# Mutating a minibinder against an Ideonella outer membrane protein

The target is an outer membrane beta-barrel protein from an unclassified Ideonella.

Target sequence: MKKIAMALAAVAAGLLSTAGHAAGYVSGNVGAGHINIDCAGTESCKNSTTSFKVVGGYELVDNLYGELGYVDFGKAKARVELLGESINTTARASGLMLGVAYQVPFGQAWFGNVRLGAVNMETKLRASAAGVTATDSDTNVKAYVGFGFGYSFNQNLKLVGDADFSRAEYDGDEASVRSLSVGLRYDF

Starting binder sequence: VIEWFKDNIDDILDFLEDFIFGDDDGDGDDYDDEAWRFFEIFSEGMREFAEDPSEEAALDMLAKLLA

Predicted structure:
């Protein structure tokens, strides 16, 4: 799947164009995401798919960073039989995130963080049957909270792993979303 | 800290598996094969990383995840 890697590279390059400040970072993560939908009555259902996240951070004070990023919590896919037809449905939750991260070092190379903020969560629905496709989307601001760990190889390059929680909404119906991702962080 | 991580990596990975795949909706049909593949590679890579934290181990795990 090279499209995710190319997308991460493009976003990282864009974020690096602002990198002239001594107290920032960029990161790109890939992982698995879960959209907690009710699969009862479906012909097939998949709640966990791949996800990704790209983030730029800026140190506000010691160990506290402002974060701006984009998160894709993945897709939920279901197939429903209705009136003798199979209807394929897909829900995707993704959006721009803005928040803060508090970093806690432990040991010489390890660190953890706690993150919270808001995501402008876009929920896209797609349904298709018999060669006809319908799509719709809804965008809502939702809170996110996250936890992470990291290992510093040097002052710049770090391995990071993140667990993120949020919610997505479509037409008044909410579902929890979560992701587990791992990637690289570059501090500049 | 690294010794604790080595001693507890299996428990940590079990928790993360429940985090991303476990839900209160026991009616779910299947997990996506790609999501499960991610977690299998992640689990093996993190076990190796816990034994010997290194840039090489981390990059190897990430390369497998992106393939």
């Amino acid at each position: 799947m090279k499209k995710i890697a190319m997308a991460l590279a493009a976003v990282a390059a864009g974020l690096l164009s602002t990198a002239g400040h001594a107290a920032g970072y960029v990161s790109g993560n890939v992982g698995a995401g879960h959209i907690n939908i009710d699969c009862a009555g479906t012909e097939s259902c998949k709640n966990s798919t791949t996800s990704f996240k790209v983030v730029g951070g800026y140190e506000l004070v010691d160990n506290l960073y402002g974060e701006l990023g984009y998160v894709d919590f993945g897709k939920a896919k279901a197939r429903v039989e209705l009136l003798g037809e199979s209807i394929n449905t897909t829900a995707r939750a993704s959006g721009l995130m803005l928040g803060v991260a508090y970093q806690v070092p432990f040991g010489q190379a390890w660190f953890g963080n706690v993150r919270l903020g808001a995501v402008n969560m876009e929920t896209k629905l797609r349904a298709s049957a018999a060669g006809v496709t319908a799509t719709d989307s809804d965008t809502n601001v939702k809170a996110y909270v996250g936890f992470g760990f990291g290992y510093s190889f040097n002052q710049n390059l770090k391995l990071v792993g993140d667990a993120d929680f949020s919610r997505a909404e479509y037409d008044g119906d909410e579902a929890s979303v979560r992701s587990l991702s791992v990637g690289l962080r570059y501090d500049f | 800290v690294i010794e604790w991580f080595k001693d507890n990596i299996d428990d940590i990975l079990d928790f993360l598996e429940d985090f991303i795949f476990g839900d209160d909706d026991g009616d779910g049909d299947d997990y996506d094969d790609e999501a499960w593949r991610f977690f299998e590679i992640f689990s093996e890579g993190m076990r190796e990383f816990a034994e010997d934290p290194s840039e090489e181990a981390a990059l190897d795990m990430l390369a497998k995840l992106l393939a």

Every structure and binding outcome described here is a computational prediction, not a measurement.

1. Q: What do V1M, I2N and D27N do to the starting design? At the binder's N-terminus, Val1 rests on target Phe106 and Ile2 on target Trp110, while Asp27, in the loop after helix 1, has no steady partner. A: Together they are predicted to stabilize the complex greatly, and this variant becomes the baseline, the design to build on and compare against. Met1 reaches both aromatic rings, Asn2 hydrogen-bonds to Trp110, and Asn27 meets target Ala40. Methionine's reach and the new hydrogen bond may both contribute, but their effects cannot be separated.

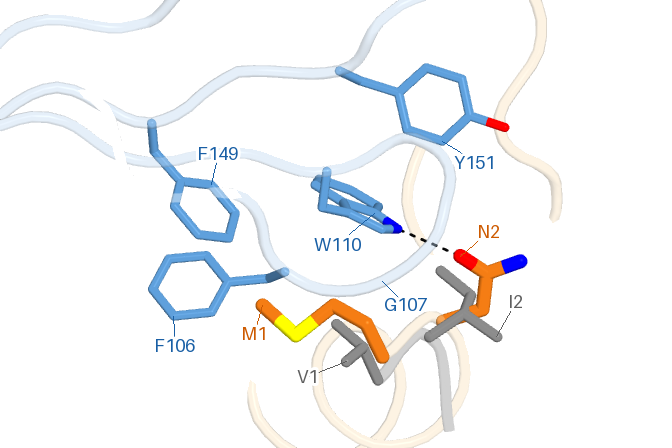
V1M and I2N near target Phe106 and Trp110, with old side chains gray, new ones orange and target residues blue. These views use one predicted model apiece and draw its polar contacts as dashes; only those that persist from model to model count as bonds in the text.

2. Q: What about M1V with I20M? Binder Met1 lies against target Phe106 and Trp110. Ile20, in helix 1, covers target Ala32, Gly33 and Arg178 through Leu180, with backbone hydrogen bonds to His34 and Ser48. A: The pair is expected to hurt and is dropped. Val1 still touches both rings, but Met20 loses Arg178 and the hydrogen bonds. Branched isoleucine may hold this stretch in place better than flexible methionine, though either mutation could be responsible.

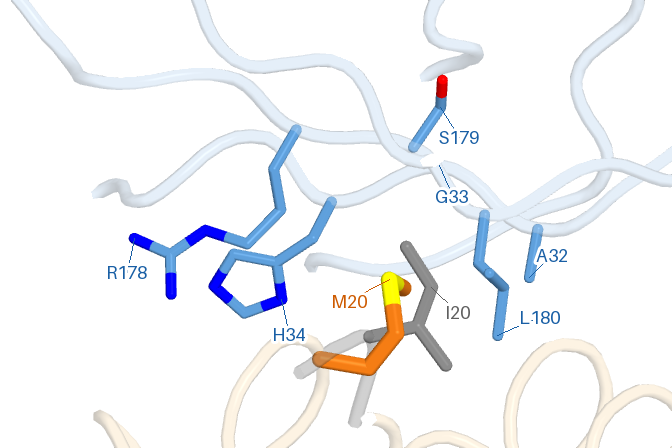
I20M beside target Ala32, Gly33, His34 and Arg178 through Leu180.

3. Q: Binder Leu65, in helix 3, sits against target Val30. How does L65I fare? A: It is predicted to stabilize the complex and joins the baseline. Ile65 only grazes target Met1, Val30 and Val182. Elsewhere, binder Phe19 gains target Phe165, and binder Phe42 loses target Leu180. The local contacts do not explain the improvement.

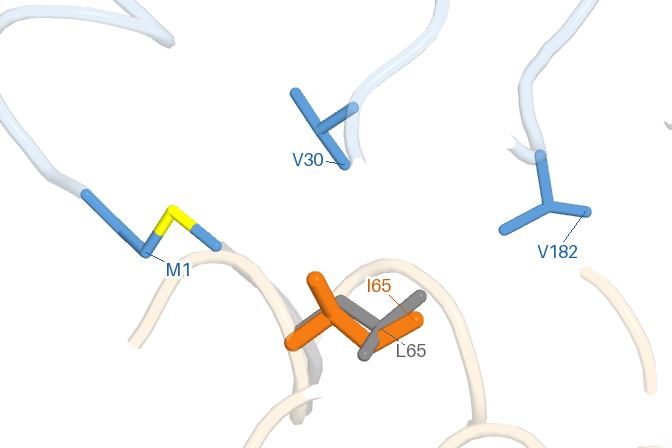
L65I with target Met1, Val30 and Val182.

4. Q: What follows from D29E and E34D? Binder loop residue Asp29 brushes target Cys39, Cys45 and Asn47, and Glu34, in helix 2, hardly reaches target Thr50. A: These mutations are expected to help, and both are carried forward. Glu29 settles against Cys39 and Asn47, while Asp34 stays marginal. Charge is unchanged, so the added reach at position 29 is a plausible cause, although neither mutation is tested alone.

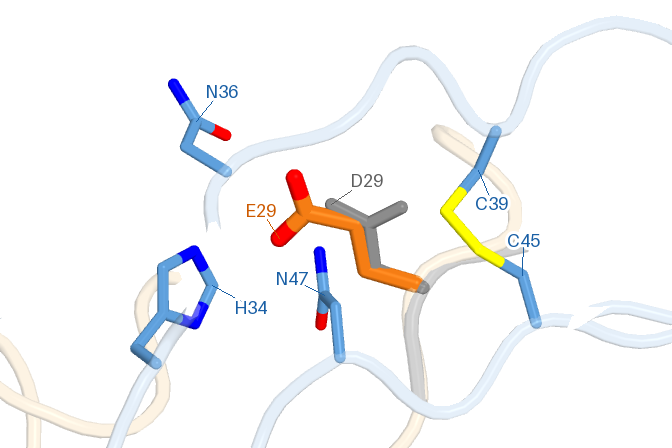
D29E near target Cys39, Cys45 and Asn47.

5. Q: In helix 2, binder Phe38 lies over target Gly31, Ala32 and Val182. What does F38L do? A: It is predicted to destabilize the complex severely, so the baseline stands. The variant cannot be placed reliably on the target. Glycine and alanine leave a flat patch on the strand, which a broad aromatic ring probably covers better than leucine can.

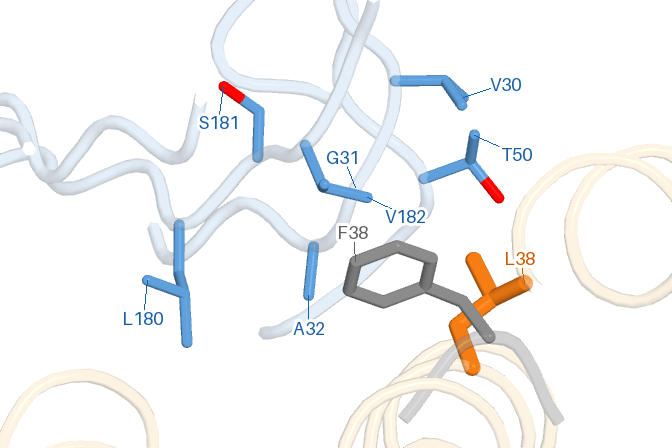
F38L over target Gly31, Ala32 and Val182.

6. Q: How do S54G, A58I and I65V act together? Binder loop residue Ser54 skims target Phe153. In helix 3, Ala58 nestles against target Phe153 and Leu159, and Ile65 lightly touches target Val30 and Val182. A: The combination is expected to hurt badly and is discarded. No dependable binding arrangement emerges. Isoleucine may crowd the space that alanine fits, or glycine may loosen the loop, but no single cause is established.

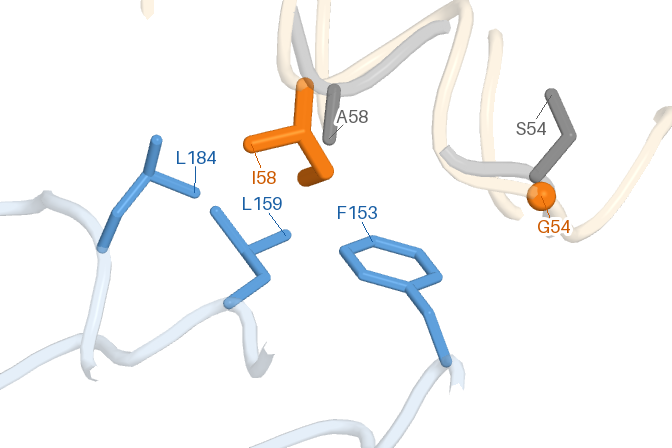
A58I and S54G near target Phe153 and Leu159, overlaid on the baseline's pose.

7. Q: What is the effect of D30K and L62F? Binder loop residue Asp30 pairs its backbone with target Cys45 and Asn47, and Leu62, in helix 3, covers target Val182, Gly183 and Leu184. A: The prediction is a destabilized complex, and neither is kept. Lys30 bonds to the backbone of target Asn47 and Ser48, and Phe62 adds target Leu159. Binder Glu29 and Leu59, however, lose target Cys39 and Leu184 respectively, suggesting that the new side chains disturb their neighbours.

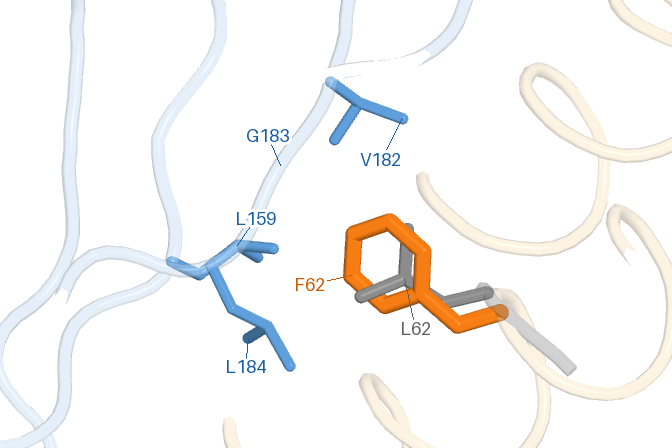
L62F against target Leu159, Val182, Gly183 and Leu184.

8. Q: Binder Phe49, in helix 2, sits among target Trp110, Tyr151, Phe153 and Leu159, while Met61, in helix 3, just reaches target Leu159 and Val182. What happens with F49H and M61L? A: They are predicted to destabilize the complex strongly and are set aside. The binder's position becomes uncertain. Smaller, more polar histidine probably suits this hydrophobic cluster poorly, though M61L may share the blame.

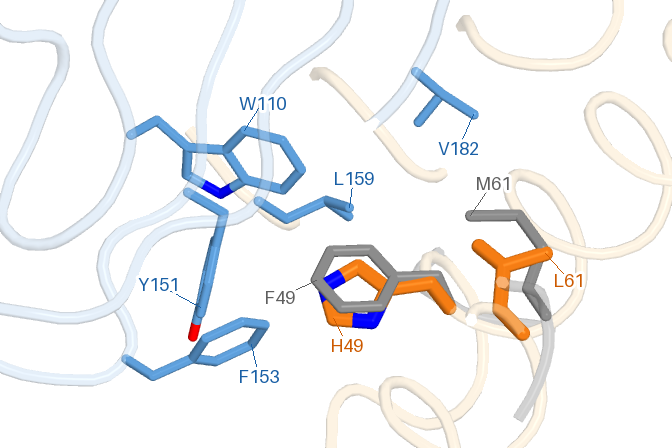
F49H and M61L near target Trp110, Tyr151, Phe153 and Leu159, overlaid on the baseline's pose.

9. Q: What comes of F21Y with F39A? Binder Phe21, in helix 1, touches target Ser48, and Phe39, in helix 2, leans on target Leu180. A: This variant is expected to hurt greatly, leaving the baseline unchanged. Tyr21 keeps its contact, but Ala39 has no lasting partner, and binder Asp30 loses its backbone bond to target Asn47. Removing a large hydrophobic group from Leu180 seems the likelier cause, although the added hydroxyl could also matter.

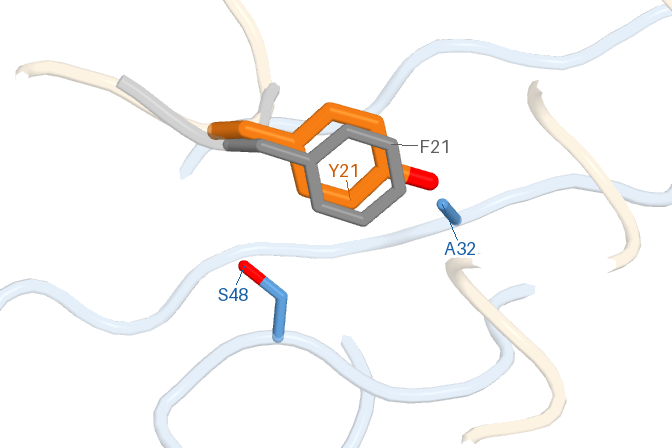
F21Y beside target Ala32 and Ser48.

10. Q: And F39Q with E55D? Binder Phe39 contacts target Leu180, while Glu55, in helix 3, lies along target Phe153 and Leu157. A: A large destabilization is predicted, and the pair is dropped. Gln39 scarcely meets Leu180. Asp55 keeps Phe153 and hydrogen-bonds to target Tyr151 but loses Leu157, and binder Met1 and Asn2 let go of target Trp110. Both replacements of Phe39 suggest a need for hydrophobic bulk there, though each comes with another mutation.

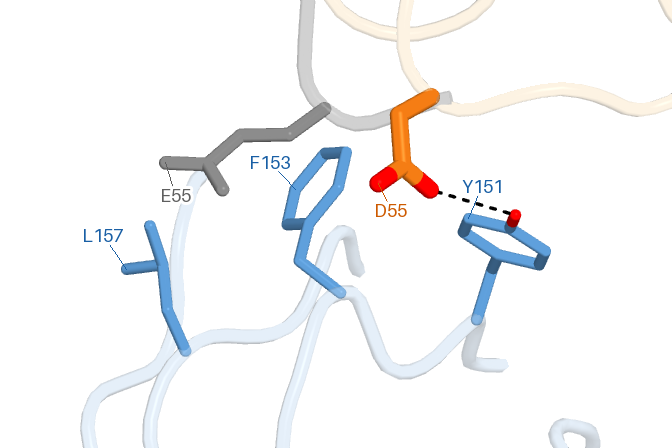
E55D with target Tyr151, Phe153 and Leu157.

11. Q: How does helix 2 respond to F38I and F42R? Binder Phe38 covers target Gly31, Ala32 and Val182, and Phe42 rests on target Leu180 and Val182. A: The mutations are expected to hurt severely and are not retained. No trustworthy placement is found. Isoleucine, like leucine, lacks a flat ring, and arginine brings a charge to a hydrophobic surface, so either could spoil the fit.

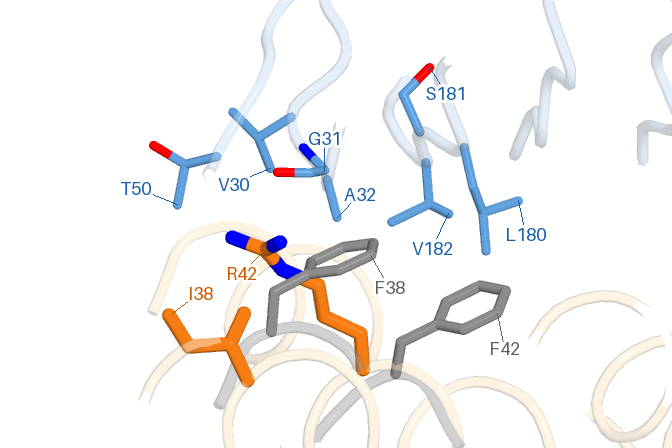
F38I and F42R near target Gly31, Ala32, Leu180 and Val182, overlaid on the baseline's pose.

12. Q: What do F5R, F19Y and S54E change? In binder helix 1, Phe5 touches target Trp110, and Phe19 lies on target Ala163, Arg178 and Leu180, with a backbone hydrogen bond to Arg178. Loop residue Ser54 grazes target Phe153. A: They are predicted to destabilize the complex greatly, so none is adopted. The new contacts cannot be read with confidence. Each mutation adds polarity or charge beside largely nonpolar partners, which may be the common problem.

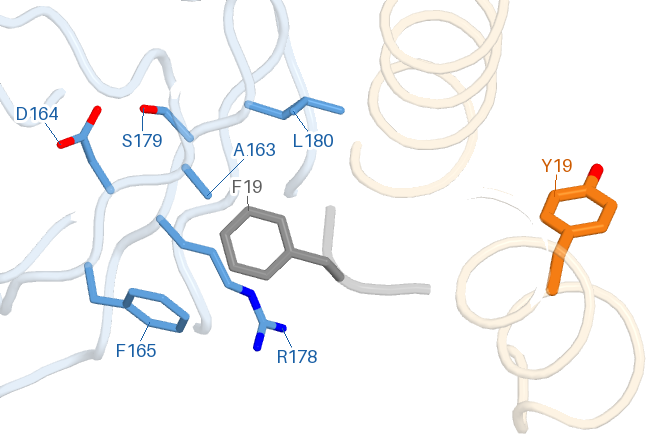
F19Y near target Ala163, Arg178 and Leu180, overlaid on the baseline's pose.

13. Q: Binder Met1 spans target Phe106 and Trp110, while Phe21 in helix 1 and Tyr31 in the following loop both touch target Ser48. What results from M1Y, F21H and Y31E? A: This set is expected to hurt a great deal, and the baseline stays. The binder has no well-defined position on the target. Changing both aromatic residues around Ser48 may unsettle the loop, but a bulkier N-terminus could also contribute.

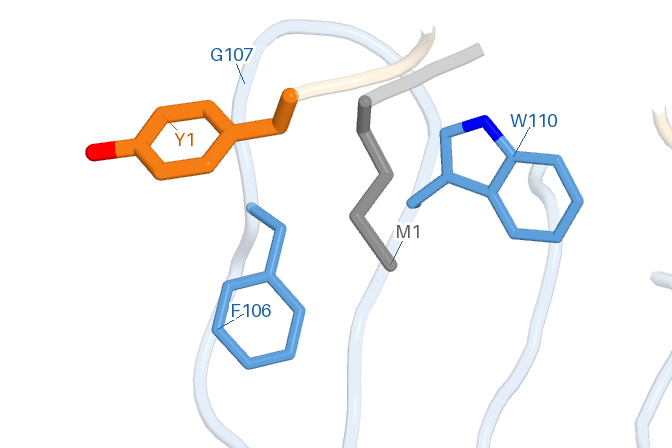
M1Y beside target Phe106, Gly107 and Trp110.

14. Q: How do D32E, E55Q and L66H compare with the baseline? Binder loop residue Asp32 pairs its backbone with target Ser48, touches Thr49 and forms a salt bridge with Lys77. In helix 3, Glu55 meets target Phe153 and Leu157, and Leu66 meets target Val30. A: The variant is predicted to destabilize the complex and is discarded. Glu32 and Gln55 preserve their predecessors' contacts, whereas His66 leaves Val30. That lost hydrophobic contact is the most visible candidate, though it is not isolated.

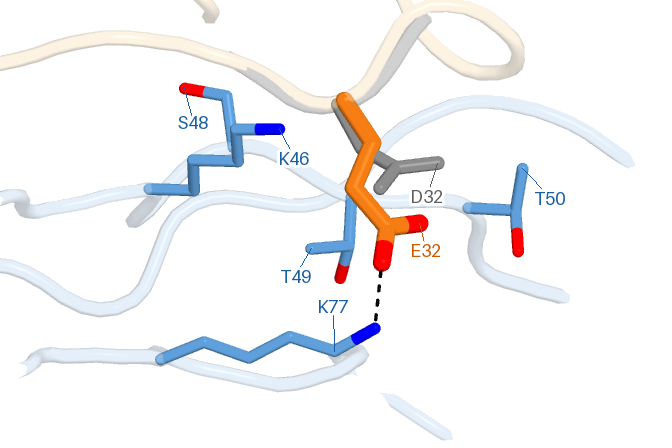
D32E with target Ser48, Thr49 and Lys77.

15. Q: What about G28F, S54I and L62W? In the binder's loops, Gly28 brushes target Cys45 and Ser54 skims target Phe153. Leu62, in helix 3, sits on target Val182 through Leu184. A: They are expected to hurt heavily and go no further. The modelled arrangement is too uncertain to interpret. Tryptophan may be too bulky at position 62, consistent with the variant containing L62F, and replacing glycine may restrict the loop.

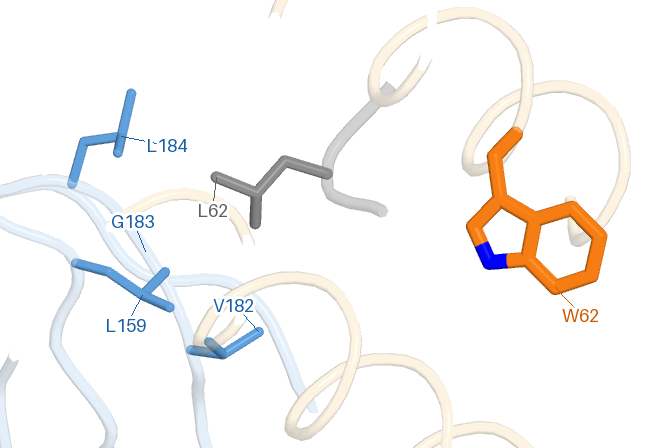
L62W near target Leu159 and Val182 through Leu184, overlaid on the baseline's pose.

16. Q: Binder loop residue Glu29 lies against target Cys39 and Asn47. What does E29Q do? A: Predicted stability is essentially unchanged, and the baseline keeps glutamate. Gln29 holds both contacts and hydrogen-bonds to Asn47, while binder Asn27 gains a hydrogen bond to target Asp38. The negative charge appears dispensable here, and the extra bonds bring no evident net benefit.

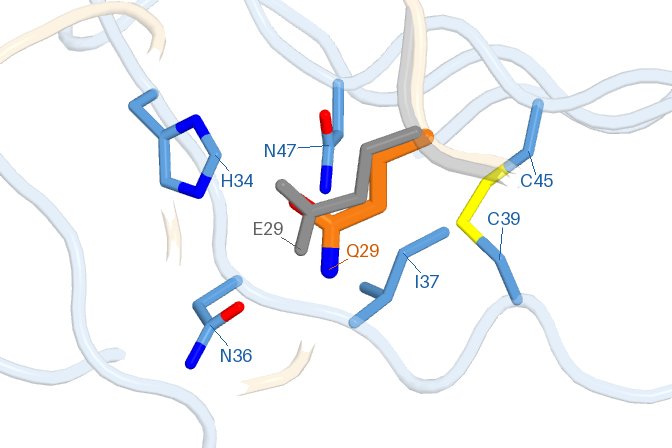
E29Q near target Cys39, Cys45 and Asn47.

17. Q: In the same loop, binder Tyr31 rests on target Ser48. How does Y31D turn out? A: It is expected to hurt and is not kept. Asp31 still touches Ser48 and adds a hydrogen bond to it, but binder Asp32 loses its salt bridge to target Lys77. Binder Glu29 and Leu59 also lose target Cys39 and Leu184 respectively. Another negative charge may distort this already acidic loop, or the ring may have supported its shape.

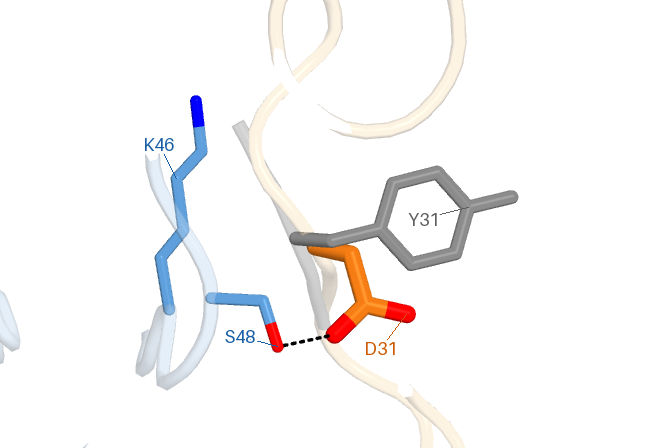
Y31D beside target Lys46 and Ser48.

18. Q: What is the effect of F19R? Binder Phe19, in helix 1, lies on target Ala163, Arg178 and Leu180 and makes a backbone hydrogen bond to Arg178. A: The mutation is predicted to destabilize the complex greatly and is rejected. Arg19 keeps the hydrogen bond but loses the packing, and binder Ile20 moves off target Ala32 and Gly33. The ring probably anchors this end of the helix, and a positive charge beside target Arg178 may add repulsion.

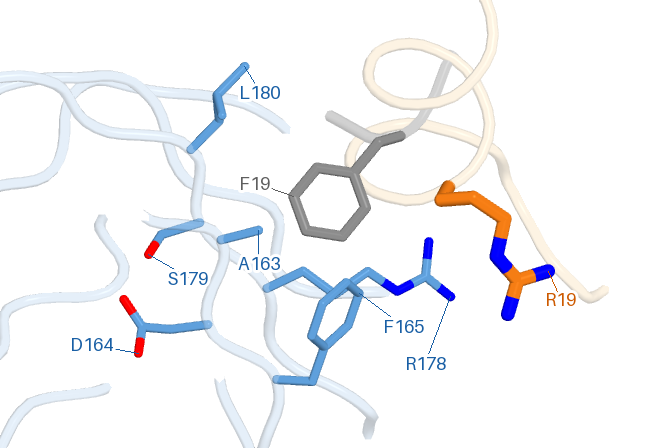
F19R with target Ala163, Arg178 and Leu180.

The best design overall is variant 4, which carries V1M, I2N, D27N, D29E, E34D and L65I. Its interface is modelled with confidence, and it is predicted to form a much more stable complex than the starting design.

Final binder sequence: MNEWFKDNIDDILDFLEDFIFGDDDGNGEDYDDDAWRFFEIFSEGMREFAEDPSEEAALDMLAKILA

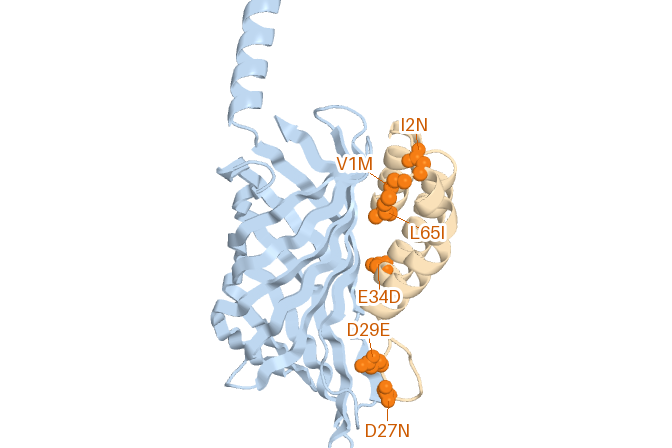
The final complex, with the target pale blue, the binder pale orange and side chains that differ from the start as orange spheres.

For this target, the predictions favor a broad hydrophobic face laid across the barrel's strands. The clearest preferences are phenylalanine at binder position 19, against target Ala163, Arg178 and Leu180, and at position 38, over target Gly31, Ala32 and Val182. Combined mutations suggest, less directly, keeping binder Ile20, Phe39, Phe42 and Phe49, a small residue at 58, and leucines at 62 and 66. Isoleucine is favored over leucine at 65.

Around that face, the predictions favor binder Met1 and Asn2 beside target Trp110, as introduced together with Asn27. They also favor a loop whose backbone pairs with target Cys45, Asn47 and Ser48, carrying glutamate or glutamine at binder position 29, tyrosine at 31 and an acidic residue at 32 facing target Lys77. They argue against shrinking the central aromatic side chains or making them polar, adding bulk at 58 or 62, and trading established packing for an extra hydrogen bond.